# Fitting a minibinder to a helix of Citromicrobium MutT

A tryptophan stands out on a helix near the N-terminus of our target, the DNA mismatch repair protein MutT from Citromicrobium. The helix mixes hydrophobic side chains with polar and charged ones, and a loop leads into it. Against it lies a 74-residue minibinder that makes contact through two helices. All structures and binding outcomes here are computer predictions, not measurements.

Target sequence: MRHLLPKPVDRFVLRIANRLRHHWRQIAKPQLHAVTVLVRDDQGRVLFIRHSYGPPGWTLPGGGIVLGEPPAEAARREIREELSLDLPDLALLATFEETVSGAPQTAHVFAGTANAQPRPDGREVVEARFFAPEGVPGQISALTRRRLAILAES

Starting binder: SLSEELLKKYARKFFAHFDEAMSLVDQYFKAVKEGKSEEEVLSLASQTVEVAGIATADFKKTMKYKAIVDLENQ

Backbone model:
């Protein structure tokens, strides 16, 4: 019964947290460590998600690495938590340095194939959909474009 | 300089309130997961909003004095 509290309250709290983390990164400039997962279907389309927080639009699944966590385990954890997917055969495509919100980030880009339909958690991820890489609606970020280019060259 | 001192002051205030707000966010989701009362869950959300507002004000002050310090160092 109590687990039926509205997801809008959860989404609101997540928006606050995301905004504060953005501010924190601009001031503290911490070394960030993150994973992105390029999840493909059997037609070569790529899974995109929409968050309840941050800029609107389609982005790629992923998240931060917990201290001491191997990047591949972080990738599996994020995909399971956000989308209820298991990707046993993840492959590391690239590791590189970039800047996110003014802070340095070590980025790890993985690829894997889904054998089930993604199920968004409804709190952090509100929608998940497969698109051909050239057919994503609307503006996509430079970070997203970089990762799609890495996939195309893999 | 006074601008540098104020920058450091508000950055420290921001970090303290940021840590407090993030702790409240963690308590909120823990309370939801553990099935705590609606009253307790909404109280944690309300406290999160309050502290986040304070942290946002600290951030704005920090960025104000950072801009002044950057100009002073030209």
């Amino acid at each position: 019964m109590r687990h039926l509290l509205p997801k809008p309250v959860d989404r609101f709290v997540l928006r606050i947290a995301n905004r504060l983390r953005h501010h924190w990164r601009q001031i503290a400039k911490p070394q960030l460590h993150a994973v992105t997962v390029l999840v493909r279907d059997d037609q070569g389309r790529v899974l995109f998600i929409r968050h309840s927080y941050g800029p609107p639009g389609w982005t790629l699944p992923g998240g931060g690495i917990v201290l001491g966590e191997p990047p591949a385990e972080a990738a599996r954890r994020e995909i399971r938590e956000e989308l209820s997917l298991d990707l046993p055969d993840l492959a590391l495509l690239a590791t590189f340095e970039e800047t996110v919100s003014g802070a340095p980030q070590t980025a790890h880009v993985f690829a894997g194939t889904a054998n089930a339909q993604p199920r968004p958690d409804g709190r952090e991820v509100v929608e998940a959909r497969f698109f051909a890489p050239e057919g994503v609606p609307g503006q996509i970020s430079a970070l997203t474009r970089r990762r799609l280019a890495i996939l195309a060259e893999s | 300089s006074l601008s540098e001192e104020l920058l450091k002051k508000y950055a420290r205030k921001f970090f303290a309130h940021f840590d407090e707000a993030m702790s409240l966010v963690d308590q909120y989701f823990k309370a939801v997961k553990e099935g705590k009362s609606e009253e307790e869950v909404l109280s944690l959300a309300s406290q999160t909003v309050e502290v986040a507002g304070i942290a946002t004000a600290d951030f704005k002050k920090t960025m104000k004095y950072k801009a002044i310090v950057d100009l002073e160092n030209q």

The tryptophan is target Trp24, and the binder's first helix meets it with Phe14, Phe15 and Phe18. Further along, binder Met22, Val25, Tyr28 and Phe29 cover the target from Arg21 back to Val9. The binder's second helix runs alongside, with contacts from target Leu5 to Ile27.

Mutations always refer to the binder. Each design is compared with its parent, the best design up to that point, beginning with the starting binder.

## 1. F14L, Y28D and V41W

Together, F14L, Y28D and V41W have a strongly negative predicted effect. In the parent, binder Phe14 rests against target His23, Trp24 and Ile27, and binder Val41 against target Leu5. Binder Tyr28 covers target Val9 and Val13 and hydrogen-bonds to target Asp10. The mutant cannot be placed reliably, so its contacts are unknown. Aspartate at 28 plausibly hurts by replacing a ring with a negative charge beside another, but the other mutations may contribute.

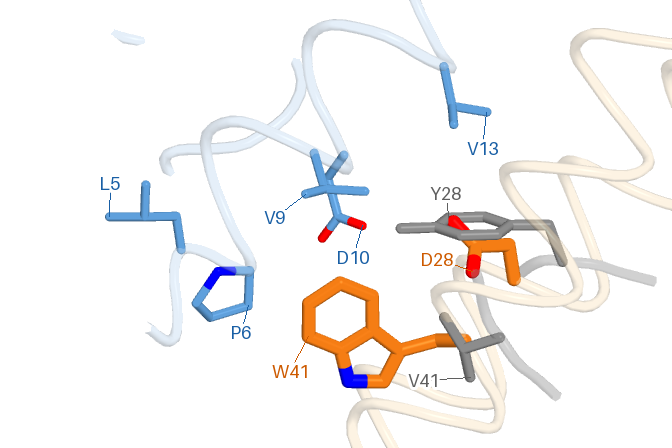
Y28D and V41W near target Leu5, Val9, Asp10 and Val13, with old side chains in gray, new ones in orange and target residues in blue. Here and below, any dashes link polar atoms that lie close in one sampled model; the text follows the consensus of the predictions, so the two can differ.

## 2. F15Q, E38Y and T62E

With F15Q, E38Y and T62E, predicted binding is essentially unchanged, and the parent stays. Binder Phe15 lies against target Trp24, Ile27 and Ala28, whereas glutamine only grazes the tryptophan. On the second helix, Tyr38 keeps the contact with target Leu5 and Glu62 the one with target Ile27, while binder Phe59 loses target Gln26. The ring at 15 appears dispensable despite its contacts.

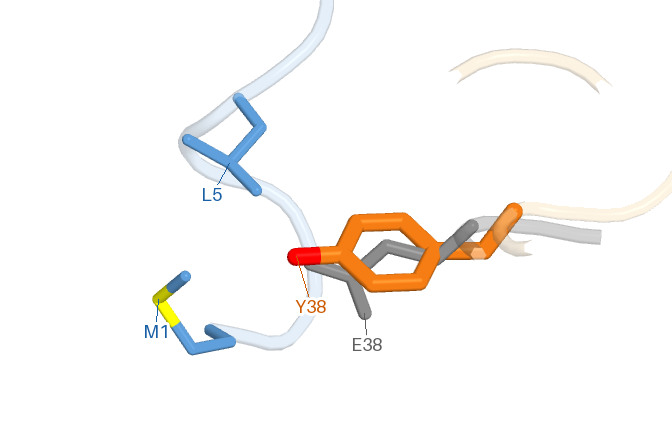
E38Y beside target Met1 and Leu5.

## 3. Y28D, K36F and A45V

The design carrying Y28D, K36F and A45V is a much poorer predicted binder. In the parent, Lys36 sits in the binder's loop without lasting target contact, and Ala45 just brushes target Val9 and Val13. No dependable complex emerges for the mutant. Suspicion again falls on losing binder Tyr28 and its hydrogen bonds to target Asp10, although that mutation is not isolated.

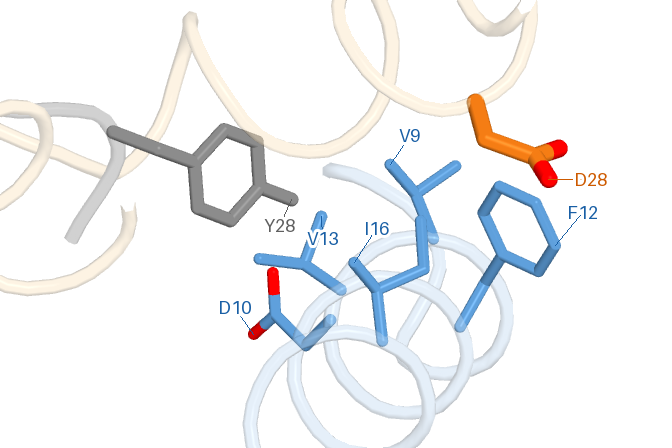
Y28D, laid onto the parent's pose, with target Val9, Asp10, Phe12, Val13 and Ile16.

## 4. F15W, Y28M and T48M

The predicted effect of F15W, Y28M and T48M is strongly negative. The mutant's position on the target is uncertain. Methionine at 28 is uncharged but lacks tyrosine's ring and hydroxyl, so hydrophobicity alone may not satisfy this spot. Crowding is also possible, since larger side chains replace binder Phe15, beside target Trp24, and binder Thr48, which skims target Ile16.

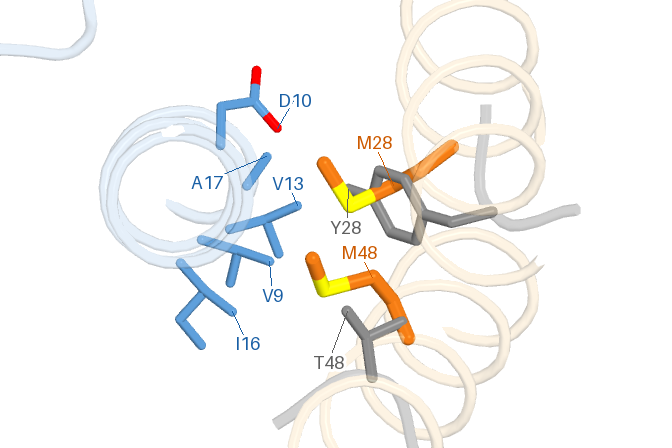
Y28M and T48M with target Val9, Asp10, Val13, Ile16 and Ala17.

## 5. K33Y, S37A and L42Y

K33Y, S37A and L42Y are about neutral for predicted binding and are not kept. Binder Tyr33 reaches target Leu4, where lysine has no stable partner, and loop position 37 stays unengaged. Binder Tyr42 meets target Val9 more lightly than leucine does. The gain and loss may cancel, or neither may matter much.

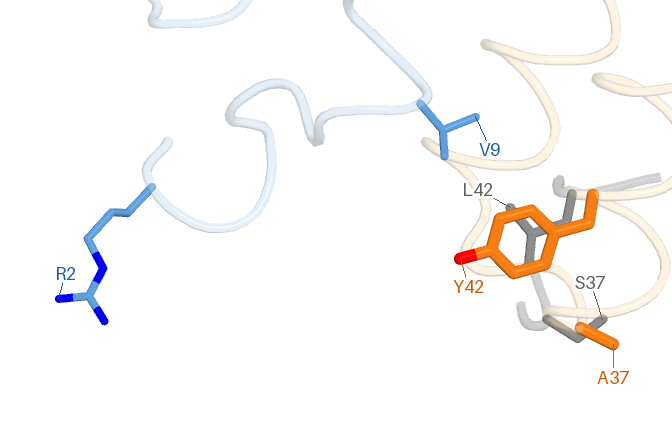
L42Y and S37A with target Arg2 and Val9.

## 6. F18Y, K36I and E38K

Predicted binding hardly moves with F18Y, K36I and E38K, so the parent remains. Binder Tyr18 keeps target Leu20 and Trp24 but gives up Arg21. Binder Ile36 stays out of the interface, and binder Leu42 loses target Val9. Lysine at 38 touches target Leu5 as glutamate does, suggesting that this contact depends little on charge.

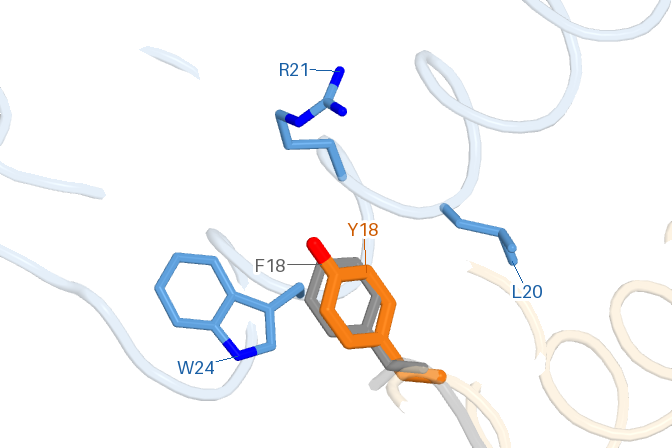
F18Y with target Leu20, Arg21 and Trp24.

## 7. F15L, F29L and A45V

Combining F15L, F29L and A45V gives a comparable predicted binder, which does not replace the parent. Binder Leu15 retains only target Ile27, and binder Leu29 loses phenylalanine's contacts with target Asp10, Val13 and Leu14. Binder Tyr28 also loses its bond to the target Asp10 backbone. Binder Val45 sits more snugly on target Val13, which may compensate, but the contacts do not fully explain so small an effect.

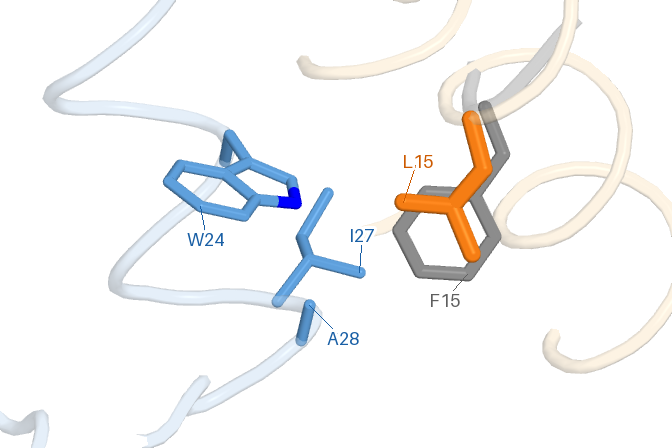
F15L with target Trp24, Ile27 and Ala28.

## 8. F18L, K36I and V41S

F18L, K36I and V41S have a roughly neutral predicted effect and are left behind. Binder Leu18 loses target Arg21 but still covers Leu20 and Trp24, so an aliphatic side chain seems adequate here. Binder Ser41 drops valine's contact with target Leu5, and binder Ile36 again finds no partner.

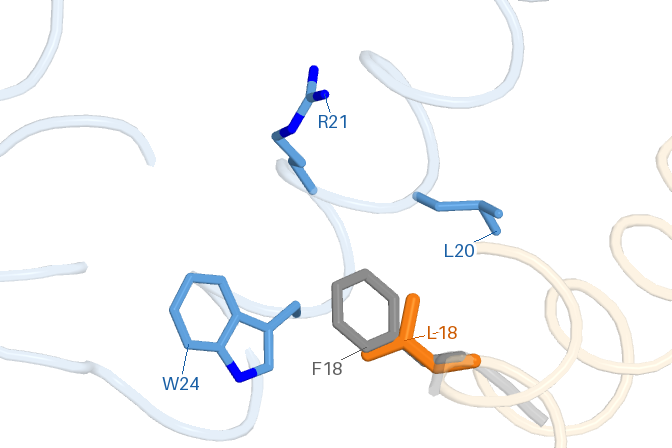
F18L with target Leu20, Arg21 and Trp24.

## 9. L7K, F15E and V32N

L7K, F15E and V32N make a better predicted binder, which becomes the parent. Near the end of the binder's first helix, Val32 only grazes target Asp10. Asparagine hydrogen-bonds to that residue and to the backbone of target Leu5. An amide can both donate and accept hydrogen bonds, which suits a carboxylate next to exposed loop backbone.

Position 7 has no lasting target contact before or after, and binder Glu15 merely brushes target Ile27 and Ala28. Elsewhere, binder Leu42 trades target Val9 for Leu5, binder Met63 gains target Ile27, and binder Tyr28 loses its bond to the target backbone. V32N is the likeliest source of the gain, though it is not tested alone.

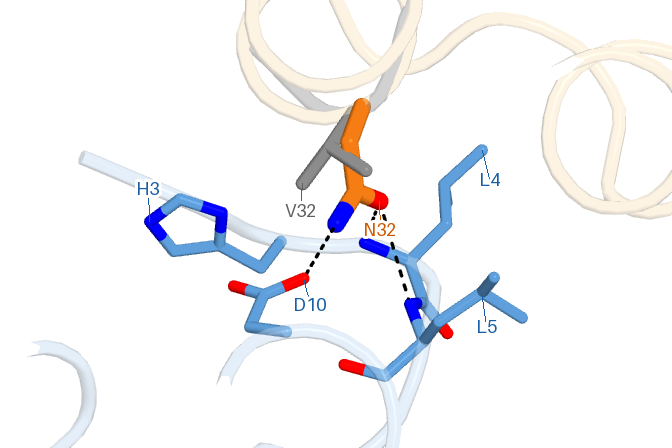
V32N with target His3, Leu4, Leu5 and Asp10.

## 10. A45V, A52Y and F59W

The predicted effect of A45V, A52Y and F59W is positive, and all three pass into the new parent. They lie along the binder's second helix. Where alanine at 52 meets only target Leu20, tyrosine also spans target Ile16 and Arg19. At 59, tryptophan keeps phenylalanine's packing against target His23 and Ile27 and adds hydrogen bonds to target His23 and Gln26. Its ring NH offers a donor that phenylalanine lacks. Binder Val45 makes only glancing contacts.

Further away, binder Asn32 and Lys33 gain target His3, and binder Asn32 forms a backbone-to-backbone hydrogen bond with target Leu4, while binder Met22 loses target Leu20. Fuller coverage of the helix and closer contact with the loop may both contribute.

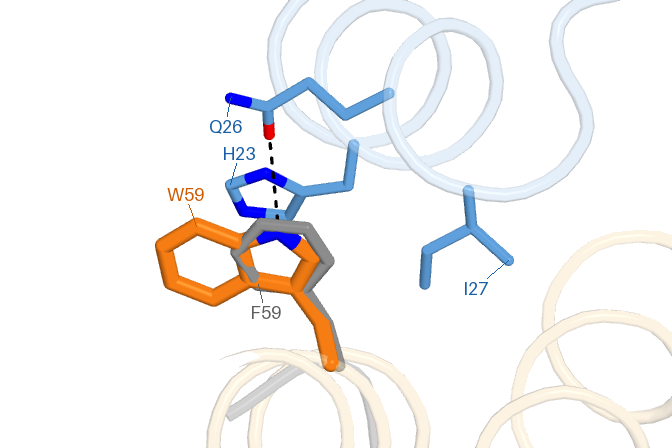
F59W with target His23, Gln26 and Ile27.

## 11. E15L, N32Y and Y52L

E15L, N32Y and Y52L yield a far poorer predicted binder. The model finds no trustworthy arrangement, leaving only the parent's contacts to reason from. A bulky tyrosine probably cannot reproduce the bonds from binder Asn32 to target Leu4, Leu5 and Asp10, and leucine at 52 may cover less of target Ile16, Arg19 and Leu20. Leucine at 15, tolerated in design 7, is a weaker suspect.

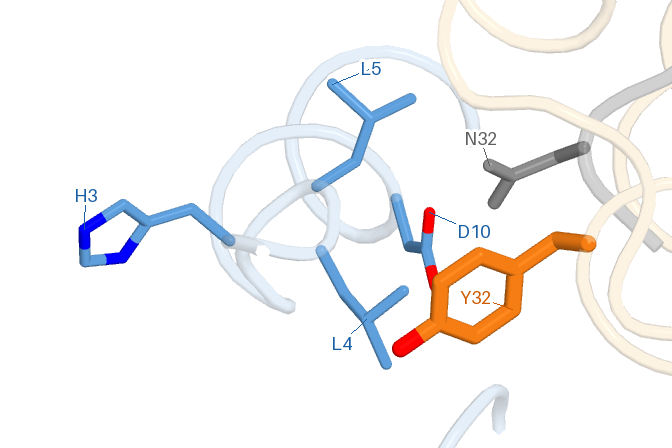
N32Y with target His3, Leu4, Leu5 and Asp10.

## 12. A11F, K33A and S37T

For A11F, K33A and S37T, the predicted effect is sharply negative. Binder Phe11 gains packing against target Trp24, Ile27 and Ala28, but binder Phe14 loses target Ile27. Binder Ala33 gives up lysine's contact with target His3, while position 37 still skims target Leu4. Binder Asn32 loses its backbone-to-backbone bond with target Leu4 and its packing against target Leu5.

New hydrogen bonds do appear, to target His3 and Arg19, so the contacts do not readily explain the size of the drop. A disturbed fit at the target's loop is one possibility.

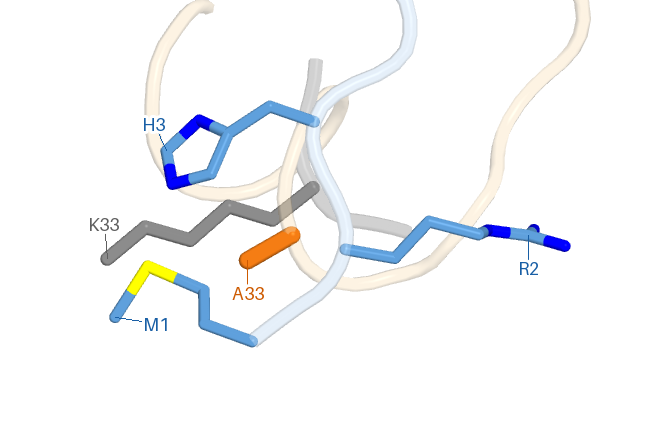
K33A with target Met1, Arg2 and His3.

## 13. M22F, L42A and V49S

With M22F, L42A and V49S, the design is a much poorer predicted binder. Binder Phe22 keeps target Ala17 and Arg21 and adds Leu20, but its neighbours Phe18 and Val25 lose target Arg21 and Ala17 respectively, perhaps through crowding. Binder Ala42 no longer reaches target Leu5, and binder Ser49 only grazes target Phe12, where valine sits firmly. Thinning the second helix's hydrophobic face may add to the cost.

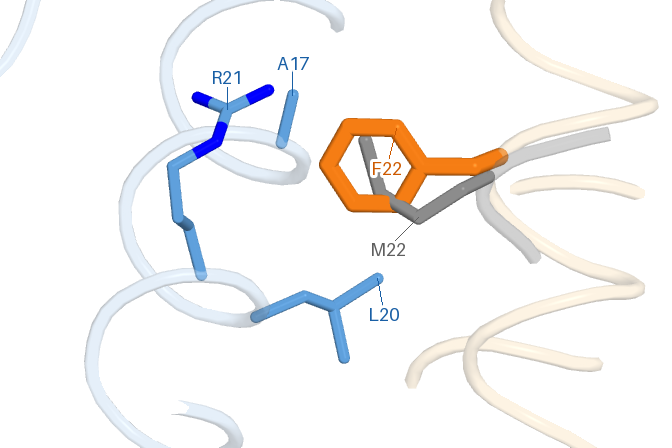
M22F with target Ala17, Leu20 and Arg21.

## 14. F29L, N32R and W59F

F29L, N32R and W59F have a negative predicted effect. Binder Arg32 forms a salt bridge with target Asp10 and bonds to the backbone of target Pro6, but asparagine's links to target His3, Leu4 and Leu5 vanish. Binder Lys33, Val41 and Leu42 lose their loop contacts too. Binder Phe59 packs without tryptophan's hydrogen bonds, and binder Leu29 only brushes target Asp10 and Leu14. The salt bridge apparently cannot repay these combined losses.

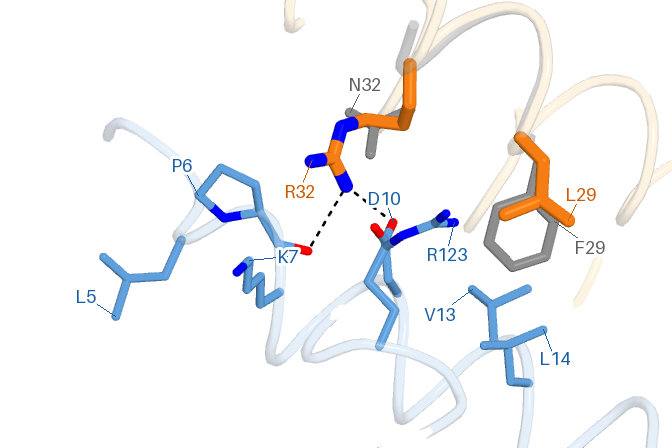
N32R and F29L with target Leu5, Pro6, Asp10, Val13 and Leu14.

## 15. A11I, G35Q and A55P

A far poorer predicted binder results from A11I, G35Q and A55P. In the parent, these positions lightly touch target Ile27, Leu4 and Leu20 respectively, and the mutant has no reliable placement. The cause may lie in the binder's own fold: proline at 55 would interrupt the second helix's backbone hydrogen bonds, and the loop may need glycine's flexibility at 35.

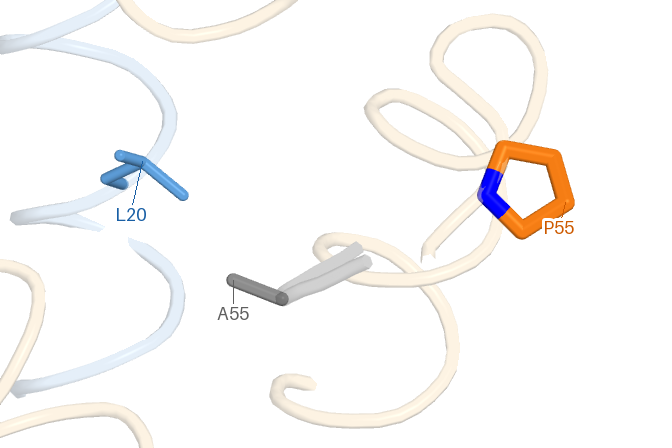
A55P, laid onto the parent's pose, beside target Leu20.

## 16. F18Y, E38N and L42F

The predicted effect is negative for F18Y, E38N and L42F. Binder Tyr18 loses target Arg21, as it does in the neutral design 6. Binder Phe42 keeps target Leu5, but binder Asn38 loses glutamate's contact with target Leu4. Binder Asn32 and Lys33 also release target His3, and the backbone-to-backbone bond with target Leu4 disappears. A looser fit to the loop seems the likeliest explanation.

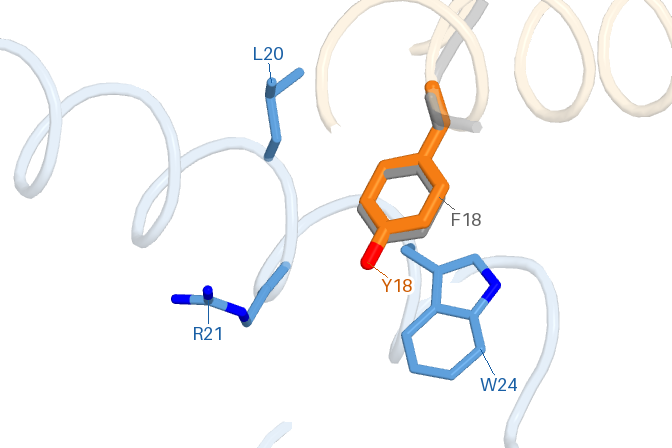
F18Y beside target Leu20, Arg21 and Trp24.

## The final design

Design 10 is the best overall and a far better predicted binder than the start. It carries L7K, F15E, V32N, A45V, A52Y and F59W.

Final sequence: SLSEELKKKYARKFEAHFDEAMSLVDQYFKANKEGKSEEEVLSLVSQTVEVYGIATADWKKTMKYKAIVDLENQ

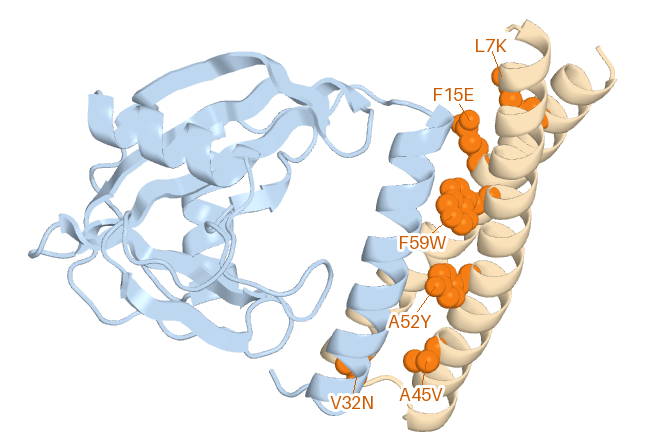
The whole final complex, with the target in pale blue, the binder in pale orange and side chains that differ from the start as orange spheres.

## What this target wants

The predictions favor a hydrophobic face along the target helix, with hydrogen bonds at both ends. Because mutations come in groups, the preferences at single positions are inferences.

At the loop end, they favor binder Tyr28, offering a ring and hydroxyl to target Asp10, and a compact amide, binder Asn32, linking that aspartate to the target's loop backbone. Binder Lys33, Glu38 and Leu42 support this by packing against target His3, Leu4 and Leu5. On the second helix, they favor large aromatics: Tyr52 across target Ile16, Arg19 and Leu20, and Trp59 bonding to target His23 and Gln26. Binder Phe14, Phe18, Met22, Val25 and Val49 fill out the nonpolar face. Position 15 accepts polar residues, and positions 18 and 29 tolerate leucine in the starting binder.

The predictions disfavor designs that replace binder Tyr28, put bulky residues at 32, shrink the hydrophobic side chains at 42 and 49, or place proline in the second helix. They also disfavor new contacts gained at the expense of the fit to the target's N-terminal loop.